Biochemist: A tryptophan sits among the helices of the site we are looking at, on an ANR family transcriptional regulator from Aeromonas. The binder is a nanobody.

The target sequence is: MSIQNIKFNGERPNGYQALASRAAEFERQGLYTQASDMWAVAHTAAKNSQNKHWAQCRIDYCVMALQRNWKVAA

The starting nanobody is: DVQLVESGGGLVQPGGSLRLSCAASGFTIKIAVMGWFRQAPGKEREFIGTISVRRGFDWYAVSEKGRFTISRDNSKNTLYLQMNSLRPEDTAVYYCARAKPFGPEPEYDYWGQGTLVTVSS

Here is the predicted structure of the unmutated complex.
Amino acid sequence: MSIQNIKFNGERPNGYQALASRAAEFERQGLYTQASDMWAVAHTAAKNSQNKHWAQCRIDYCVMALQRNWKVAA
Amino acid sequence: DVQLVESGGGLVQPGGSLRLSCAASGFTIKIAVMGWFRQAPGKEREFIGTISVRRGFDWYAVSEKGRFTISRDNSKNTLYLQMNSLRPEDTAVYYCARAKPFGPEPEYDYWGQGTLVTVSS
């Protein structure tokens, strides 16, 4: 298995992009517990600091949404 | 409507300090990922830093570390950029932006008009 040193396109089933995409879909559905859990997994899979920071931001958002019983859609 | 309005720009001497404001309307910044960007004349827009819903999770581009601080006042729905030890190369139009609430990566979808900072040599 080669090291991931080429262009960004390494979407594996358990890679950041796959996990974050699933997390974002849970978040979009308002399933904030499931989203938060999946974002936490994505956070550990993130290789670059920007994605790691983004995942934590989404975790924080989901926690706030649960605490406030808030949804994005009107 | 979502609107971001930057202010606080102006002329400042090298070594000086300036605090920029970004007044937001149409959404609450408390639950948003907000970022600051700048664009110097003739150059591409450059990321400065971002702030999340929790204070302990700010991220800054390495070149600005230690000089710039992002903060917010949720009661005023306003984002701030405190800039210290300013240099002529900091001369730029400064923009605040909001990231899309959904997606696997940060995408900034709303931008202010910008506020000009000029650091005279």

How should I read the comparisons?

Structural biologist: Every structure and outcome here is computed, and none is a laboratory measurement. Each mutant of the nanobody is compared with the parent, meaning the best design so far.

Biochemist: Is F102Y, in CDR3, likely to make the binder stickier toward the target?

Structural biologist: No, predicted binding is about the same, so F102 stays. Either ring rests against target E27 and R28, and the added hydroxyl seems to offer little. Elsewhere, binder F57 loses its contact with target Q56.

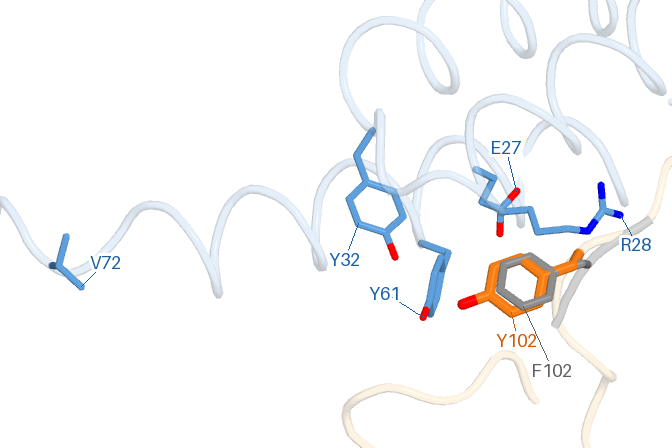
F102Y near target E27, R28 and Y61, with the old side chain gray, the new one orange and target residues blue. Here and below, any dashes link polar atoms that lie close in one sampled model; only those that persist from model to model count as bonds in the text.

Biochemist: How does G103T, next along the loop, stack up against the parent?

Structural biologist: Ahead of it in predicted binding, so it becomes the parent. Threonine keeps glycine's backbone hydrogen bond to target W54. New contacts appear elsewhere: binder V53 with target Y61, binder P104 with target Q17, and binder E105 with target N51. The less flexible threonine may steady the loop and help seat the binder.

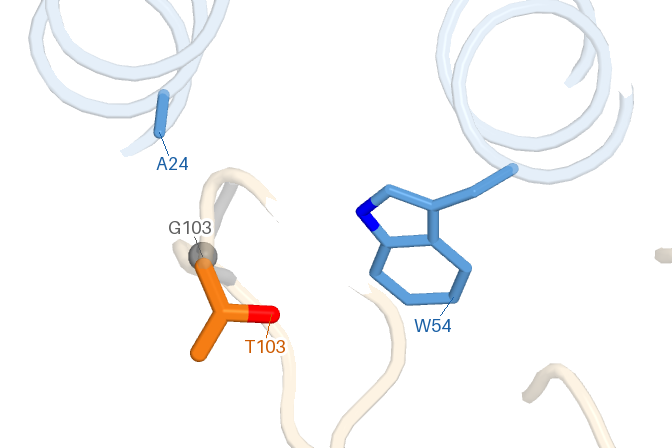
G103T beside target A24 and W54.

Biochemist: Should I prioritize S52G, in CDR2, when choosing which binders to make?

Structural biologist: Yes, binding is predicted to rise, and S52G joins G103T in the parent. Serine only grazes target C57 and D60, and glycine just brushes C57. Binder F57 now settles against that cysteine, so removing the side chain perhaps lets CDR2 fit more closely.

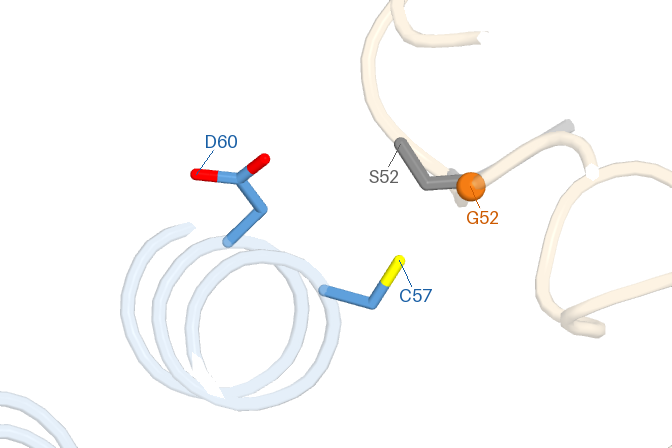
S52G beside target C57 and D60.

Biochemist: Compare V33R, in CDR1, with the parent. Which is expected to bind more tightly?

Structural biologist: The parent, by a wide predicted margin. Its valine nestles against target W54 and C57, whereas the mutant cannot be placed reliably on the target. A long, charged arginine probably fits poorly where a compact nonpolar group sits.

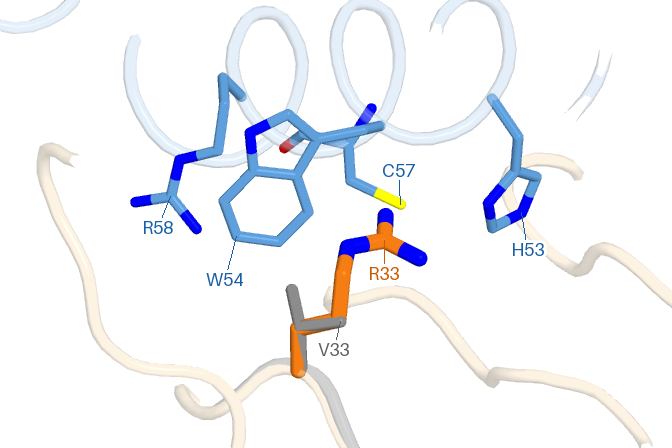
V33R laid onto the parent's pose, with target H53, W54, C57 and R58.

Biochemist: Would you classify V53W, in CDR2, as enhancing, neutral or detrimental?

Structural biologist: Detrimental to computed affinity, so V53 stays. Valine and tryptophan both lie against target D60, Y61 and M64, so the contacts alone do not explain the drop. The bulky ring may be harder to accommodate there.

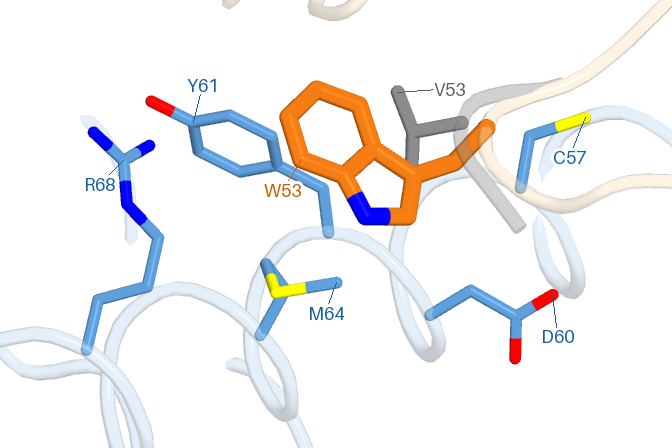
V53W among target D60, Y61 and M64.

Biochemist: Consider V33K. Does it raise, lower or preserve binding?

Structural biologist: It lowers predicted binding sharply, and the parent stands. As with arginine, no dependable bound arrangement emerges. Putting lysine where valine meets target W54 and C57 would probably crowd the site and strip water from a charged group.

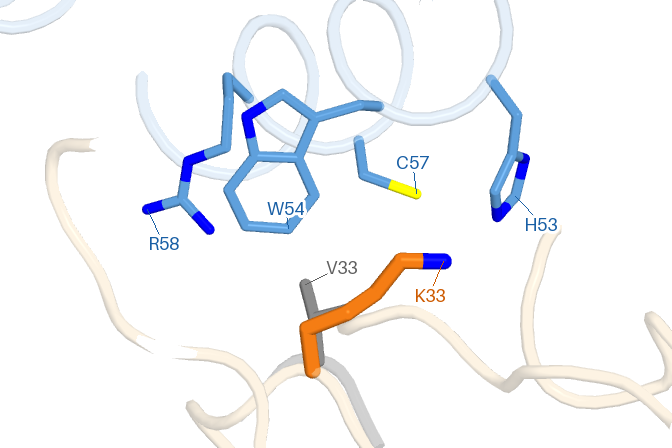
V33K with target H53, W54, C57 and R58.

Biochemist: Is E105D, in CDR3, likely to make the binder stickier?

Structural biologist: No, it is predicted to be less sticky, so E105 stays. Glutamate lies against target N51 and hydrogen bonds to it, while aspartate only skims target Y16, Q17, N51 and W54. The charge is the same but the side chain is a carbon shorter, which suggests that reach matters.

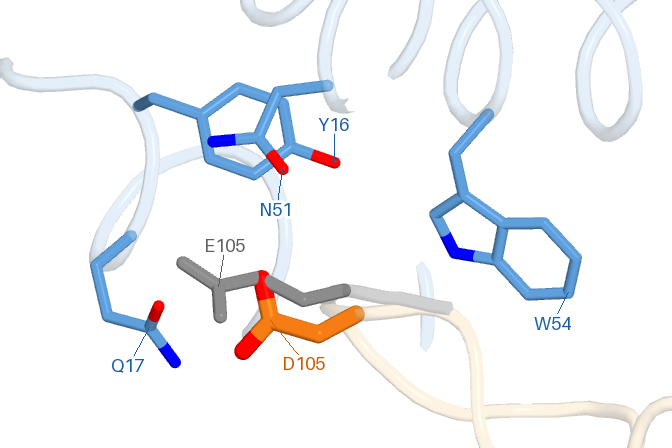
E105D near target Y16, Q17, N51 and W54.

Biochemist: Where does P104V, also in CDR3, stand against the parent?

Structural biologist: Roughly level in modelled binding, and the parent keeps proline. Both residues make backbone hydrogen bonds to target Y16 and W54 and touch target Q17 and A20. Valine adds packing with target Y16 and S21, and binder F102 gains a backbone hydrogen bond to target R28, without evident benefit. Either compact nonpolar side chain appears to serve.

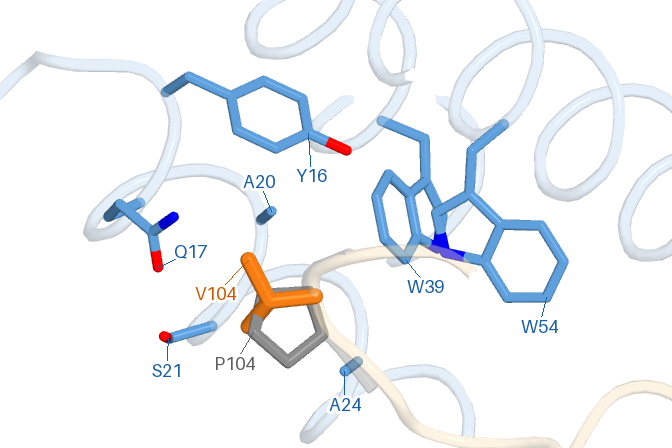
P104V among target Y16, Q17, A20, S21 and W54.

Biochemist: Does A99D, near the start of CDR3, deserve priority?

Structural biologist: No, set it aside, because predicted binding falls steeply. The parent's alanine sits against target W54, and the mutant has no trustworthy placement. Aspartate is larger and charged, so it probably suits that aromatic surface much less than a methyl group does.

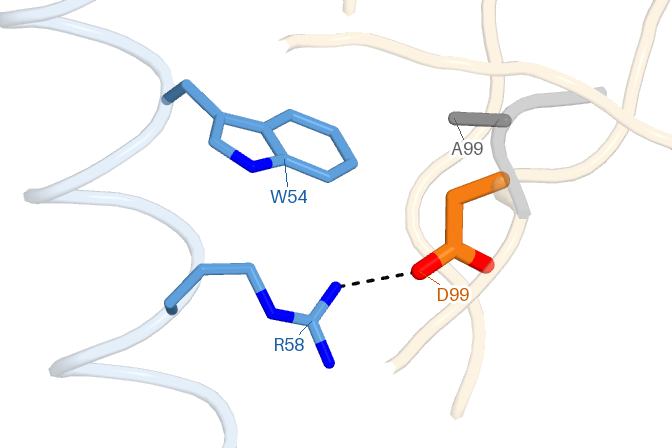
A99D beside target W54 and R58.

Biochemist: Between A99W and the parent, which should bind more tightly?

Structural biologist: The parent is predicted to, by far, so A99 stays. Again the mutant's position on the target is too uncertain to read contacts from. Tryptophan carries no charge, so taken with A99D, this suggests that the space beside target W54 admits only a small side chain.

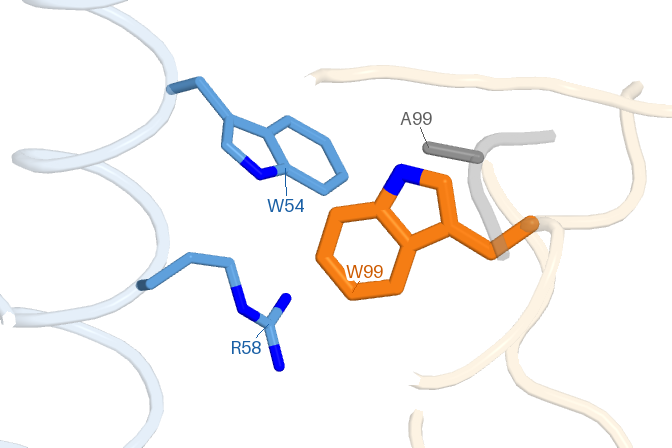
A99W beside target W54 and R58.

Biochemist: Is F102E enhancing, neutral or detrimental?

Structural biologist: Detrimental to predicted affinity, and it is not kept. Glutamate still touches target E27 and R28 and adds a backbone hydrogen bond to R28, but it brings a negative charge close to E27. Binder K30 also ends up near the similarly charged target R68, and binder T50 loses contact with target H53. Repulsion and loss of the ring could both contribute.

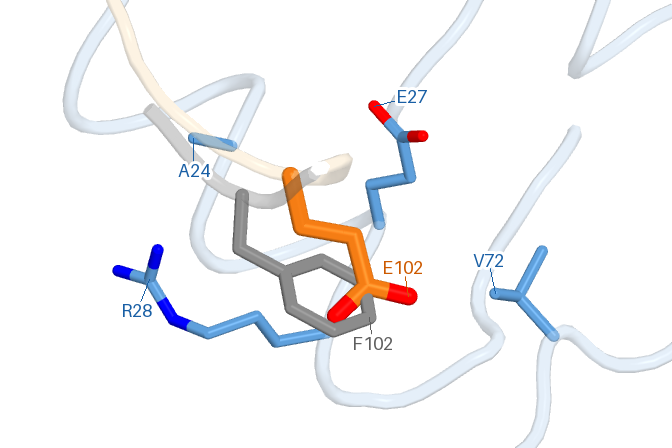
F102E with target A24, E27, R28 and V72.

Biochemist: Take G52M, in CDR2. Does it raise, lower or preserve binding?

Structural biologist: It lowers computed binding, so G52 stays. Where glycine hardly meets target C57, methionine presses against target Q56, C57 and D60. However, binder R54 loses its salt bridge to target D60, and binder F57 comes away from target Q56 and C57. A large side chain here seems to make its contacts at its neighbors' expense.

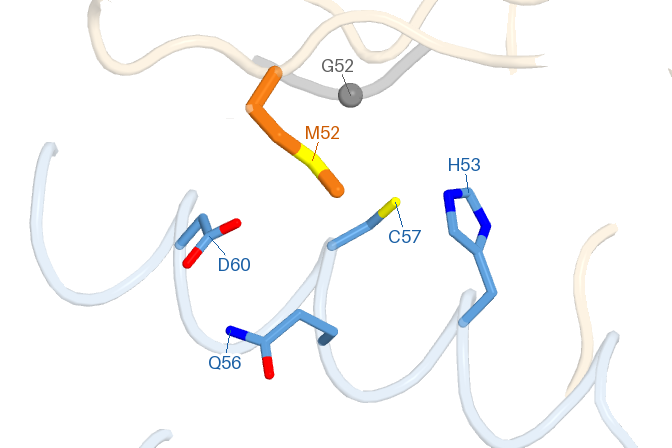
G52M among target H53, Q56, C57 and D60.

Biochemist: Would you expect F102Q to make the binder stickier?

Structural biologist: No, I would expect it to be less sticky, and F102 remains. Glutamine keeps the contacts with target E27 and R28 and gains a backbone hydrogen bond to R28. It is uncharged, so repulsion cannot be the whole story at this position. Since tyrosine holds level, a broad aromatic face probably fits best along those long target side chains.

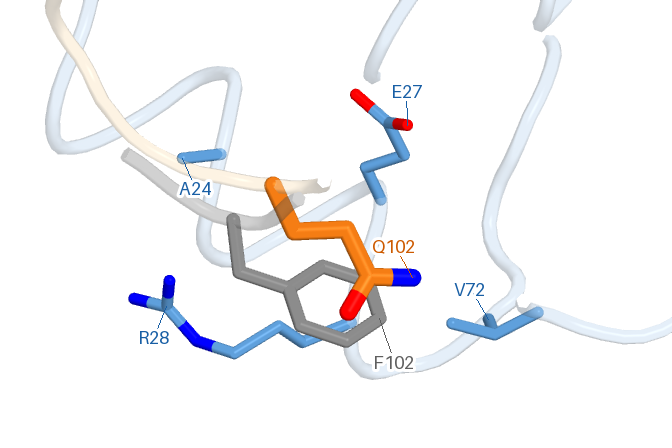
F102Q with target A24, E27, R28 and V72.

Biochemist: How does E105M measure up to the parent?

Structural biologist: Behind it in predicted binding, so glutamate is retained. Methionine leans on target Q17 but gives up the hydrogen bond and packing with target N51. Aspartate has the charge and methionine has the length, yet this position seems to need length and a polar tip together.

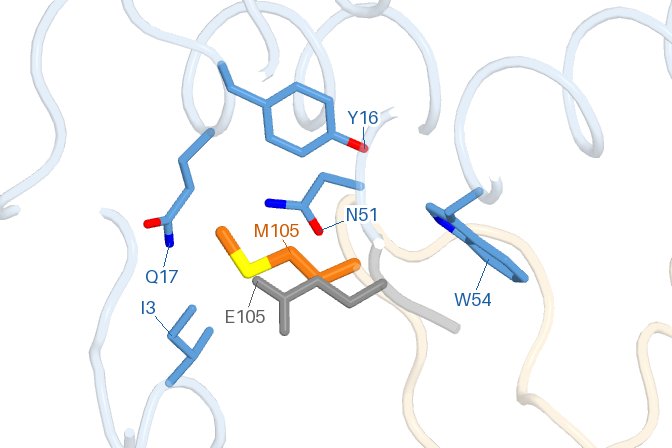
E105M near target Y16, Q17, N51 and W54.

Biochemist: Should P104G be high on my list to make?

Structural biologist: No, modelled binding drops a long way, and P104 stays. The backbone hydrogen bonds to target Y16 and W54 survive, but the packing against target Q17 and A20 disappears. Valine is tolerated, so the proline ring itself seems dispensable. Glycine probably leaves that surface uncovered and may also loosen the loop.

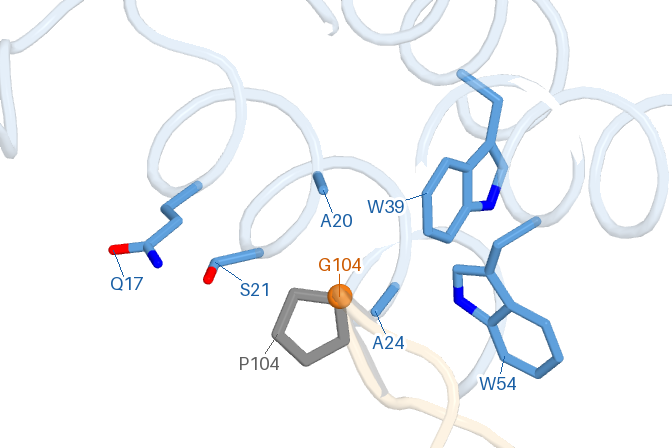
P104G among target Q17, A20, S21 and W54.

Biochemist: Compare F57D, in CDR2, with the parent. Which is expected to bind more tightly?

Structural biologist: The F57D mutant is predicted to, and it becomes the parent. Phenylalanine lies across target H53, Q56 and C57, and aspartate trades that packing for a backbone hydrogen bond to H53. The smaller residue may let the backbone approach more favorably. It also puts a negative charge near target D60, so the contacts only partly explain the gain.

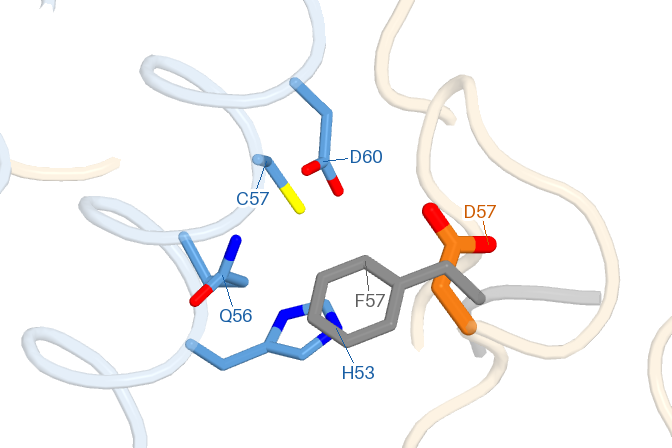
F57D among target H53, Q56, C57 and D60.

Biochemist: Which design ranks highest overall?

Structural biologist: The one carrying G103T, S52G and F57D. Its predicted binding is far better than that of the starting nanobody, though confidence in its modelled interface is only moderate.

Its sequence is: DVQLVESGGGLVQPGGSLRLSCAASGFTIKIAVMGWFRQAPGKEREFIGTIGVRRGDDWYAVSEKGRFTISRDNSKNTLYLQMNSLRPEDTAVYYCARAKPFTPEPEYDYWGQGTLVTVSS

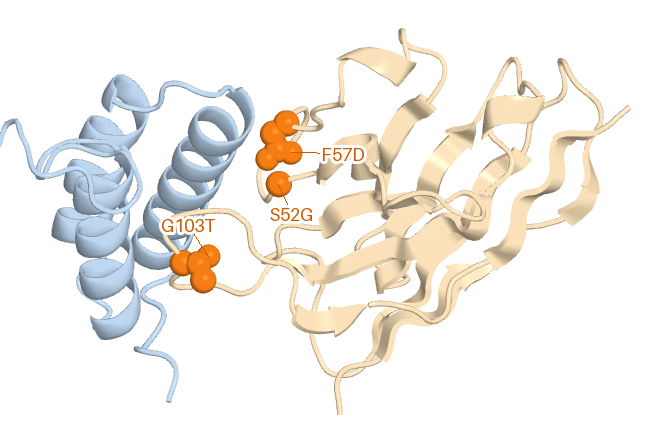
The whole final complex, with the target pale blue, the binder pale orange and the side chains that differ from the start as orange spheres.

Biochemist: So what does this target want from a binder?

Structural biologist: The predictions favor a close fit around target W54, with compact nonpolar side chains at binder V33 and A99, packing from binder P106 and a backbone hydrogen bond from binder T103, where threonine outranks glycine. Along the rest of CDR3, they favor an aromatic ring at 102 against target E27 and R28, proline or valine at 104 over target Q17 and A20, and glutamate at 105 to reach target N51.

In CDR2 they favor glycine at 52, valine over tryptophan at 53 against target D60, Y61 and M64, and aspartate over phenylalanine at 57 beside target H53. Binder R54 forms a salt bridge with target D60, binder W59 covers target S49, Q50 and H53, and binder I31 meets target W70, although no mutant tests those positions or P106.

The largest predicted penalties come from putting bulk or charge at binder positions 33 and 99, or glycine at 104. The predictions also argue against large side chains at 52 and 53, trading the ring at 102 for glutamate or glutamine, and shortening E105 or removing its polar tip.